Mutating a minibinder against a proteasome regulatory subunit

The target was the ATP-dependent 26S proteasome regulatory subunit from Methanosarcinaceae.

Target sequence: MTKAGLWMRKRALIDTEPSITDEKAVEILKEFMSSQPPIGEEKASTVKVLSSSLVWKEDNEDKTRLAWWIRFIDSSFERDDSLPASVLIDAHSGEMLLFDYSRN

Starting binder sequence: PSFDEIVSILVNLFENFLENNGVDPPAFMRLVEEFVSILSSLSRRDREEIKREVKRRVRRDLGNIFDDLIRDLFDIVEEELQ

Predicted starting complex, target first:
Amino acid sequence: MTKAGLWMRKRALIDTEPSITDEKAVEILKEFMSSQPPIGEEKASTVKVLSSSLVWKEDNEDKTRLAWWIRFIDSSFERDDSLPASVLIDAHSGEMLLFDYSRN
Amino acid sequence: PSFDEIVSILVNLFENFLENNGVDPPAFMRLVEEFVSILSSLSRRDREEIKREVKRRVRRDLGNIFDDLIRDLFDIVEEELQ
């Protein structure tokens, strides 16, 4: 099987209608941030969502997931002309797949 | 076209694909075809340098979450160019 055929086949098995809304994914993000000691509840409450969209993501076991890609900032980004933070949250299960909280 | 121009075109194509609905498999295959078309006249060494710079620019713009997708894209493109 070609690499293109394999790529397409893996995704054809996945329902592209999300089970959770992007608003629910943002709630999951804030709850996760609130539980992270370097961030905490105060910063989590200042989250501003810049965008949300659906993307494909392979997890650490090469399983393909439909994911909400949420780009955001919080109060710690005011002093930094850095890249917004990003999160990938499984659009069916709500599992946190990747959290890229880099304040460059 | 120059190296920088090729990289800029490819980065724009990739980022536009993500923004316009990155879960549409036919759209991804059109993106593959565009990459193949642009890269077909270049050596493998030049394509590897372009891949590295595309990754760097996408990381600059969007962070490190799409490295795997960029790898898959270029792996498919390289197979098509064999």

Every structure and every effect on binding described here was predicted by a model, and none was measured.

The first variant put methionine in place of Ile76, which lay in the binder's fourth helix against the target's Lys3, Ala4 and Trp7. Predicted affinity fell. Methionine reached the same residues, while binder Asp75 gained a salt bridge to target Lys3 and binder Asp68 lost one to target Lys57. The stiffer, branched isoleucine may have suited this surface better, and it stayed.

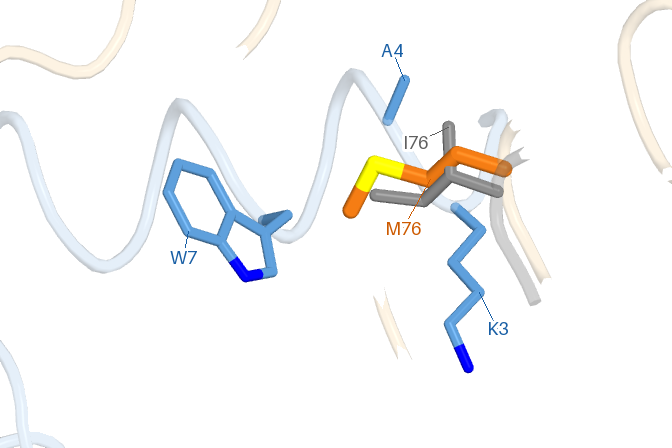
Methionine in place of Ile76 beside target Lys3, Ala4 and Trp7, with the old side chain gray, the new one orange and target residues blue. In every panel, a dashed line is a polar contact in that particular model; the discussion ignores those that don't recur across predictions.

Next came leucine in place of Phe28 and asparagine in place of Asp61. Phe28, in the second helix, had rested on target Trp7, and Asp61, in the third, had made a backbone hydrogen bond to target Arg71. Predicted affinity was lower than for the starting design. Leucine touched the target's Trp7, Met8 and Trp56, while asparagine only grazed its Leu83. Losing either the aromatic ring or the hydrogen bond could have been responsible.

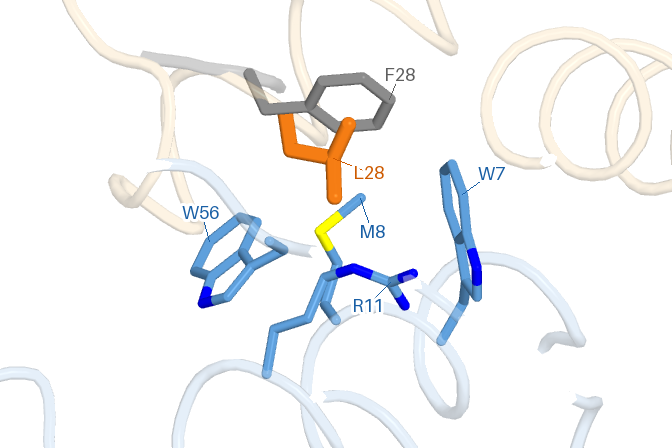
Leucine in place of Phe28, with target Trp7, Met8, Arg11 and Trp56.

Arginine in place of Phe28, the partner of target Trp7, was paired with threonine in place of Gly22, a loop residue that brushed target Leu54 and Trp56. By the model, this variant was far less likely to bind, and it could not be placed reliably on the target. A positive charge near target Arg11 or a less flexible loop might have hurt, but there were no dependable contacts to check.

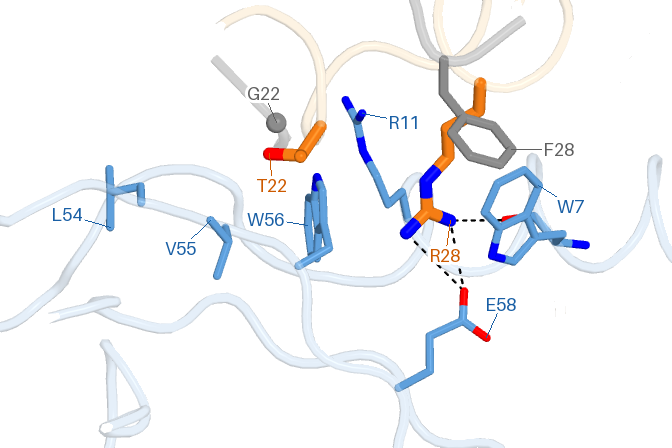
Arginine in place of Phe28 and threonine in place of Gly22, with target Trp7, Arg11, Leu54 and Trp56.

Phenylalanine in place of Met29 changed a second-helix residue that touched target Ala4 and Met8. Predicted affinity rose. The ring kept those contacts and added target Trp7, although binder Leu69 lost its own contact with that tryptophan. A broad, rigid side chain probably covered this nonpolar face of the target helix more fully. This became the best design so far, and Phe29 was carried forward.

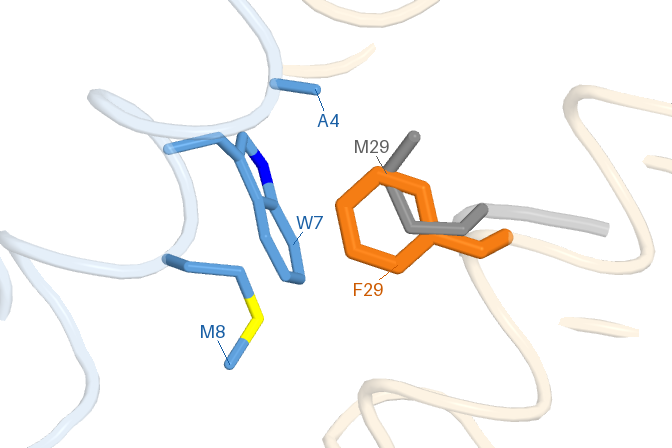
Phenylalanine in place of Met29, with target Ala4, Trp7 and Met8.

Serine in place of Asn12 altered a first-helix position with no lasting contact to the target. Predicted affinity was essentially unchanged. Serine made no lasting contact either, which probably explained why the exchange mattered so little. The mutation was not kept.

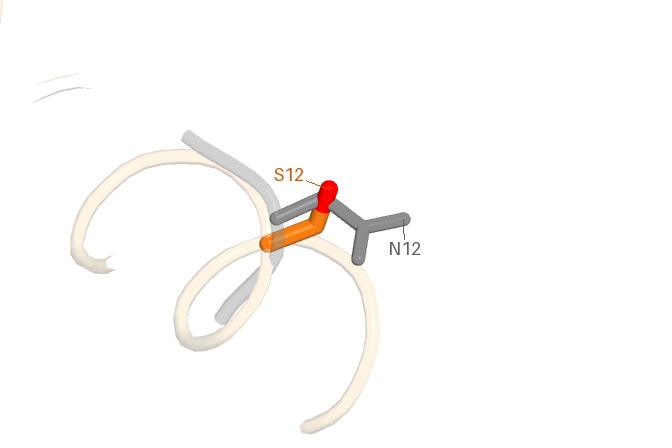
Serine in place of Asn12, with no target residue near enough to be drawn.

Another variant had asparagine in place of Phe28 and methionine in place of Phe29. Both rings had lain against target Trp7, and Phe29 also against target Ala4 and Met8. Predicted affinity fell steeply. Asparagine formed a hydrogen bond to target Arg11 and methionine held only target Met8, so neither covered Trp7. The new polar contact apparently could not repay the lost packing. Methionine had already proved the poorer choice at position 29, so the asparagine need not have caused the whole drop.

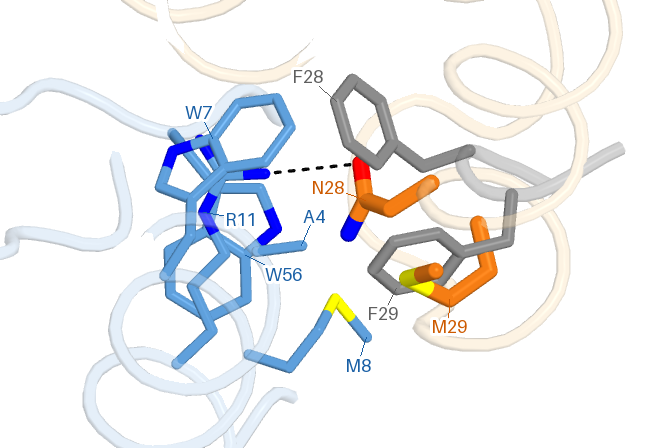
Asparagine in place of Phe28 and methionine in place of Phe29, with target Ala4, Trp7, Met8 and Arg11.

Leucine in place of Phe28 was then tried alone, again removing a ring from target Trp7. In the model it scored below the best design so far. Leucine touched the target's Trp7, Arg11 and Trp56, but binder Val23 lost its backbone hydrogen bond to Trp56, and binder Pro25 and Phe29 lost target Met8 and Ala4, respectively. The differently shaped side chain seemed to unsettle its neighbors.

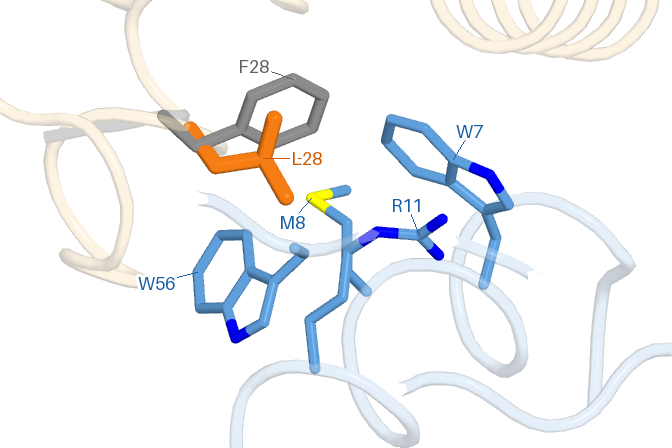
Leucine in place of Phe28, shown among target Trp7, Met8, Arg11 and Trp56.

Methionine in place of Phe28 set a flexible chain where the ring had met target Trp7. Predicted affinity was far lower. Methionine spread across the target's Trp7, Met8, Arg11 and Trp56, yet binder Phe29 came away from target Ala4 and Trp7, and binder Pro25 from Met8. Reaching more residues was therefore no guarantee of a better fit. As with leucine, the likely lesson was that the flat ring helped seat the surrounding helix.

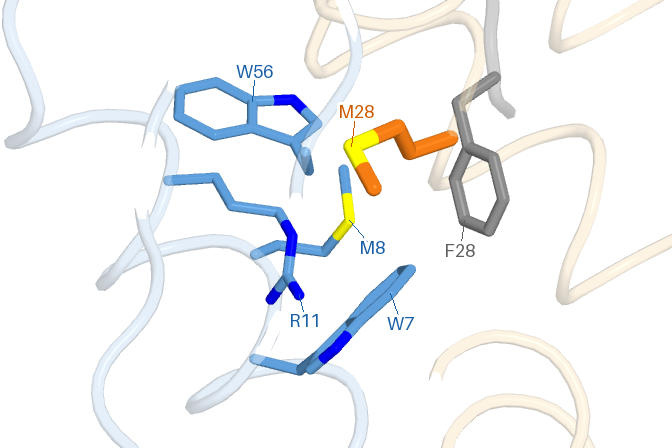
Methionine in place of Phe28, with target Trp7, Met8, Arg11 and Trp56.

The following variant carried isoleucine in place of both Leu18 and Val23. Leu18, in the first helix, had only skimmed target Ser53, Val55 and Trp69. Val23, in a loop, had nestled against target Leu54, Val55, Trp56 and Leu66, with a backbone hydrogen bond to Trp56. Predicted affinity was higher. Ile23 preserved all of this and reached target Thr16, Ile18 settled on target Trp69, and binder Glu19 gained a salt bridge to target Arg71. Isoleucine adds a carbon to valine while keeping its branch next to the backbone, which may have filled the site better, though the two mutations were not tested apart. Both joined Phe29 in the best design so far.

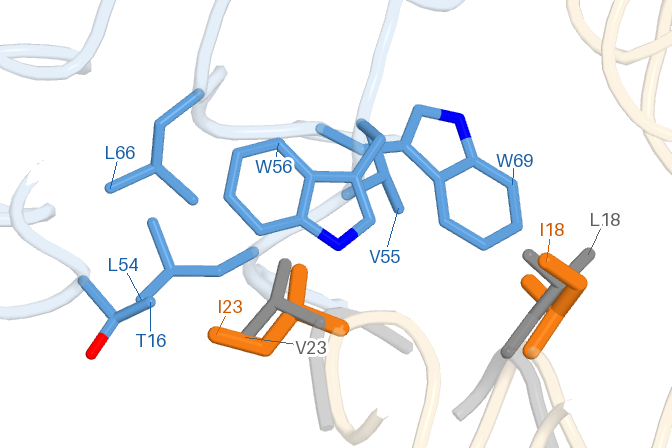
Isoleucine in place of Leu18 and Val23, with target Thr16, Leu54, Val55, Trp56, Leu66 and Trp69.

Phenylalanine then went in place of both Ile18, which touched target Trp69, and Ile23, which sat along the target strand from Leu54 to Trp56. Predicted affinity fell sharply, and the model found no trustworthy arrangement of the complex. The rings may have been too bulky, but no contacts were available to confirm this or to single out either one.

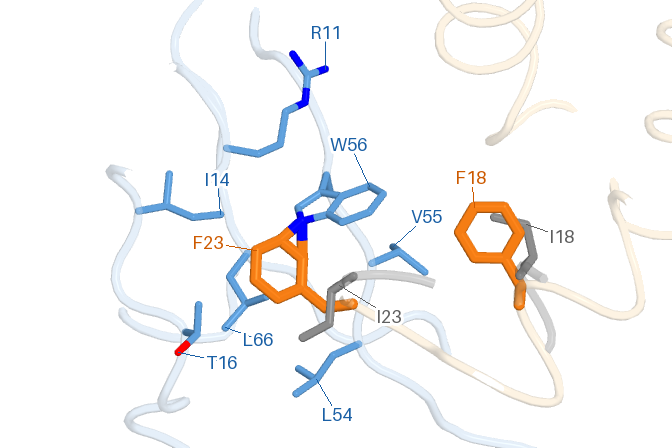
Phenylalanine in place of Ile18 and Ile23, with target residues including Thr16, Leu54, Val55, Trp56 and Leu66.

Glutamate in place of Gly22 came with histidine in place of Asp72. The loop glycine had lightly touched target Leu54 and Trp56, while Asp72, in the fourth helix, lay on target Trp7 near the like charge of target Glu58. The variant was much less likely to bind, by the model. Histidine contacted Trp7 and Glu58, and the new glutamate found no steady partner. Binder Glu19 lost its salt bridge, binder Phe29 left Trp7, and binder Ile65 lost a backbone hydrogen bond to target Lys57. Any relief of repulsion was apparently outweighed, perhaps because the loop needed glycine's backbone freedom.

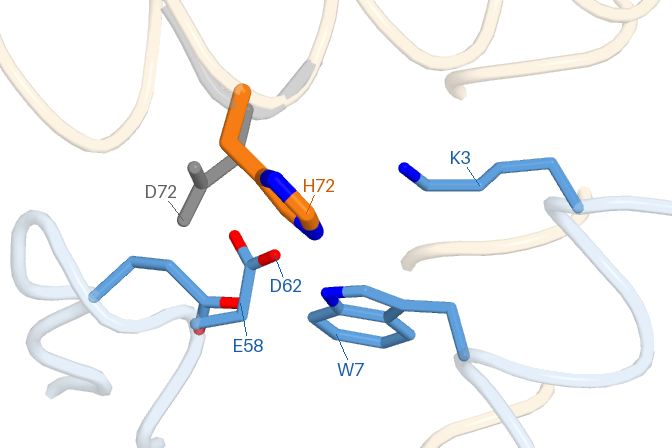
Histidine in place of Asp72, with the old binder laid onto the new pose beside target Lys3, Trp7, Glu58 and Asp62.

Leucine in place of Ile23 was combined with methionine in place of Glu79. Ile23 had filled the site around target Leu54 and Trp56. Glu79, in the fourth helix, had touched target Thr2 and Lys3 and formed a hydrogen bond to the Lys3 backbone. Predicted affinity was far lower, with no dependable binding geometry to inspect. Leucine's shifted branch and the loss of glutamate's hydrogen bond were both plausible causes.

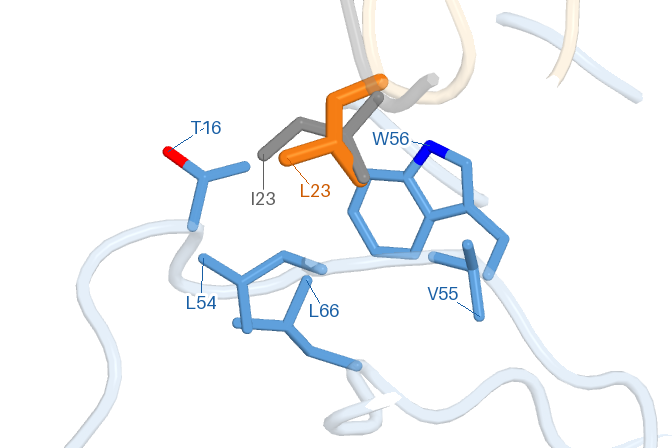
Leucine in place of Ile23, with target Thr16, Leu54, Val55, Trp56 and Leu66.

Threonine in place of Ile23, at that same site, accompanied glycine in place of Asn64, a loop residue in faint contact with target Leu98 and Asp100. The model scored this far below the best design so far. Threonine kept the strand packing but lost target Thr16 and the backbone hydrogen bond to target Trp56. Glycine made no stable contact, and neighboring binder Ile65 lost its backbone bond to target Lys57. A hydroxyl in a nonpolar site, a looser loop, or both may have disturbed the pairing with the strand.

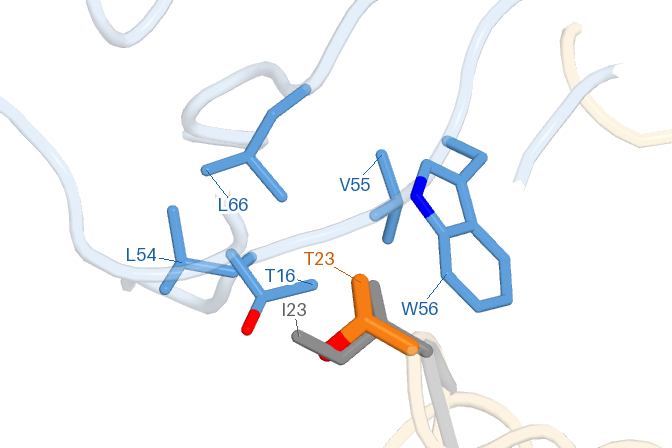
Threonine in place of Ile23, with target Thr16, Leu54, Val55, Trp56 and Leu66.

Asparagine in place of Glu79 changed only the residue that met target Thr2 and Lys3. Predicted affinity fell. Asparagine still touched Lys3 but lost Thr2 and the hydrogen bond to the Lys3 backbone. Glutamate's reach and negative charge probably suited the start of this target helix, since the first turn of a helix exposes backbone amide groups.

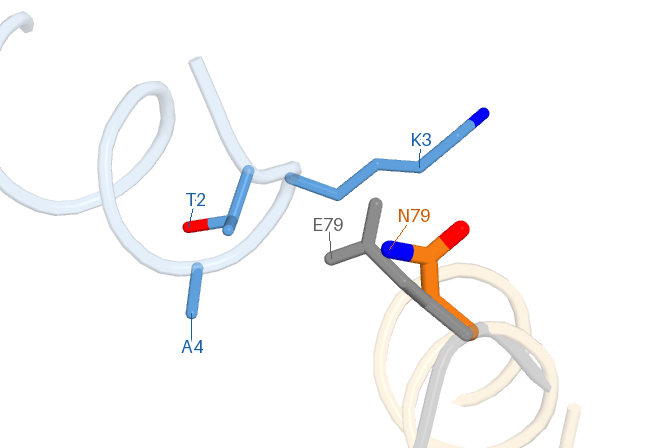
Asparagine in place of Glu79, with target Thr2, Lys3 and Ala4.

Valine in place of Ile18 shortened a side chain resting on target Trp69, while arginine in place of Glu79 reversed the charge beside target Lys3. Predicted affinity fell a long way. Valine made only glancing contact with target Val55 and Trp69, arginine brought its positive charge close to Lys3, and binder Ile23 lost its backbone bond to target Trp56. Repulsion and thinner packing could each have contributed.

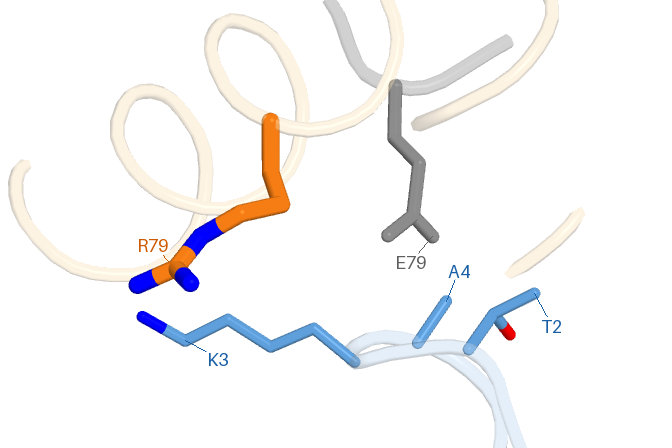
Arginine in place of Glu79, with target Thr2, Lys3 and Ala4.

Lysine in place of Glu79, again beside target Lys3, came with methionine in place of Phe66, a loop residue lying on target Val55 and Trp69. By the model, binding was far less likely, and the binder's position was left uncertain. Charge repulsion would fit the arginine variant, but the missing aromatic ring could have mattered as much.

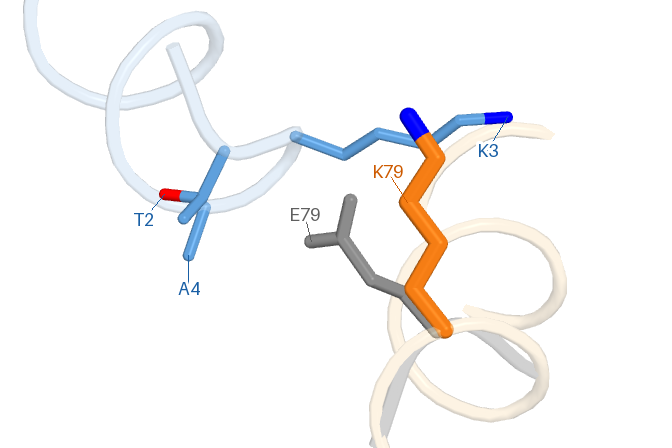
Lysine in place of Glu79, with the variant laid onto the earlier design's pose beside target Thr2, Lys3 and Ala4.

Methionine in place of Ile65 was paired with isoleucine in place of Leu69. Ile65, in a loop, had touched target Trp69, Leu88 and Leu98 and made a backbone hydrogen bond to target Lys57. Binder Leu69, in the fourth helix, had touched target Trp7. Predicted affinity rose greatly. Met65 retained the old contacts and extended to target Ser86 and Asp100, whereas Ile69 only brushed target Trp56. Binder Ile18 and Glu19 also gained packing on target Val55 and Trp69, respectively. Methionine's longer reach across the strands was a plausible explanation, although no variant isolated it. Both mutations entered the best design so far.

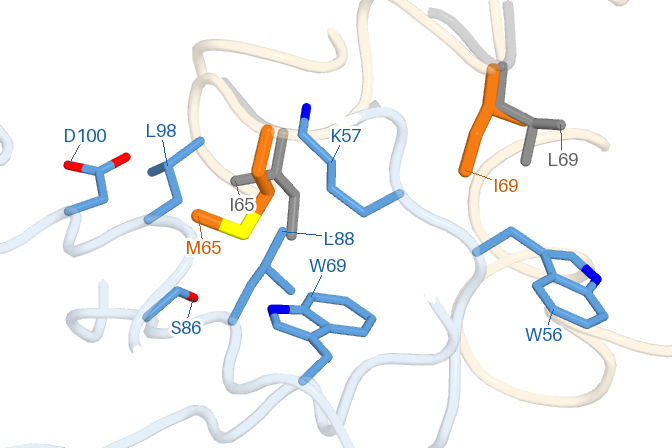
Methionine in place of Ile65 and isoleucine in place of Leu69, with target Trp56, Lys57, Trp69, Ser86, Leu88, Leu98 and Asp100.

Lysine in place of Pro25 came with leucine in place of Glu79. The proline, in the second helix, had lain against target Trp7 and Met8, and the glutamate against target Thr2 and Lys3. Predicted affinity was much lower. Lysine touched target Trp56 instead, leucine had no lasting contact, and binder Ile23 lost its backbone bond to Trp56. Both mutations gave up contacts around the same target helix, so either might have been costly.

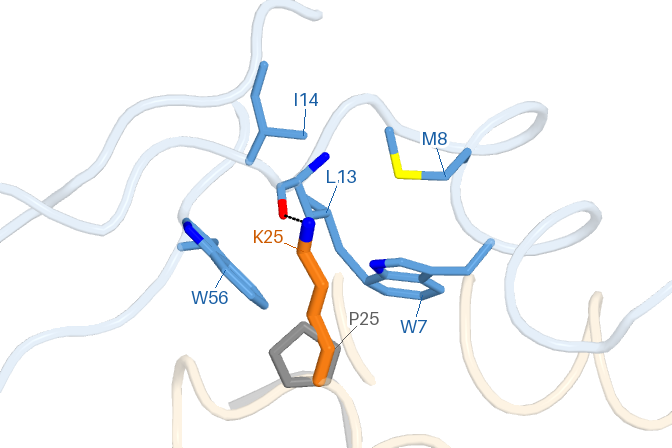
Lysine in place of Pro25, with target Trp7, Met8, Leu13, Ile14 and Trp56.

Phenylalanine in place of Arg59 was tried with serine in place of Asn64. Arg59, in the third helix, had no stable contact with the target, while Asn64 in this design made a backbone hydrogen bond to target Asp100. Predicted affinity stayed about level. Phenylalanine found no steady partner, and serine only grazed target Lys57 and Leu98, suggesting that the lost bond had contributed little. Neither mutation was kept.

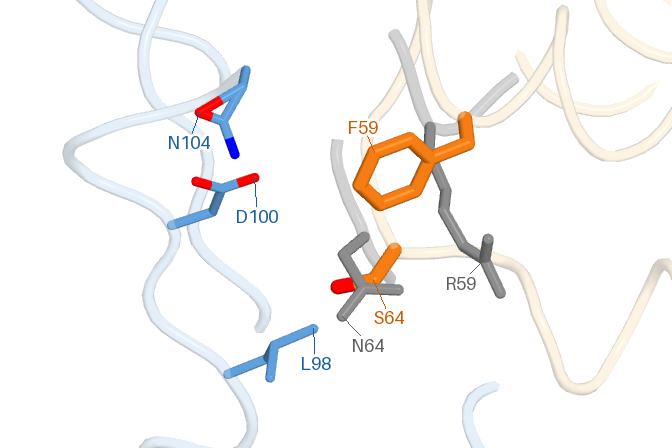
Phenylalanine in place of Arg59 and serine in place of Asn64, with target Leu98, Asp100 and Asn104.

The best design overall differed from the start by Ile18, Ile23, Phe29, Met65 and Ile69. Its predicted affinity was far higher than that of the starting binder, and its interface was modelled with confidence.

Final binder sequence: PSFDEIVSILVNLFENFIENNGIDPPAFFRLVEEFVSILSSLSRRDREEIKREVKRRVRRDLGNMFDDIIRDLFDIVEEELQ

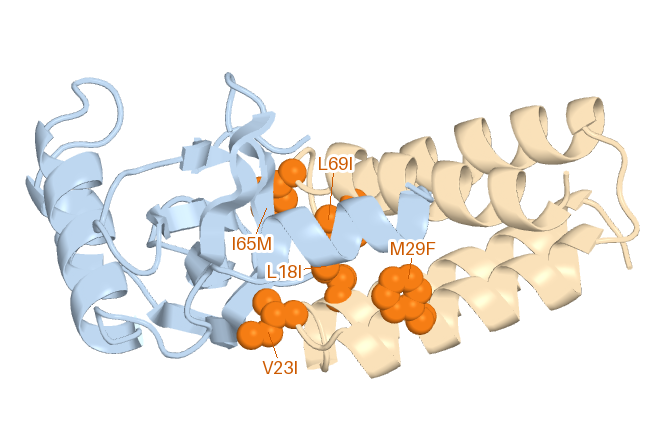
The whole final complex, with the target pale blue, the binder pale orange and the side chains that differ from the start as orange spheres.

The predictions favored a binder that covered two largely nonpolar surfaces. On the target helix bearing Ala4, Trp7 and Met8, they preferred phenylalanine at binder positions 28 and 29 and isoleucine over methionine at 76, each supported by a single mutation. Binder Pro25 packed alongside. At the start of that helix they favored glutamate at binder position 79, within hydrogen-bonding reach of the target's Lys3 backbone.

On the target strands, they favored isoleucine at binder positions 18 and 23 and methionine at 65, with binder Phe66 retained against target Val55 and Trp69. These preferences came from paired mutations, Met65 having arrived with Ile69, so individual credit remained uncertain. Backbone hydrogen bonds from binder positions 23 and 65 to target Trp56 and Lys57 accompanied this packing, and every variant that lost either had lower predicted affinity. Binder Glu19 and Asp68 added salt bridges to target Arg71 and Lys57.

The predictions argued most directly against giving up the binder's ring at position 28 or its glutamate at 79. With less certainty, they also disfavored a positive charge at 79, phenylalanine, leucine or threonine at 23, and replacement of Gly22 or Pro25. Mutations away from the interface, as at binder positions 12 and 59, brought no predicted gain.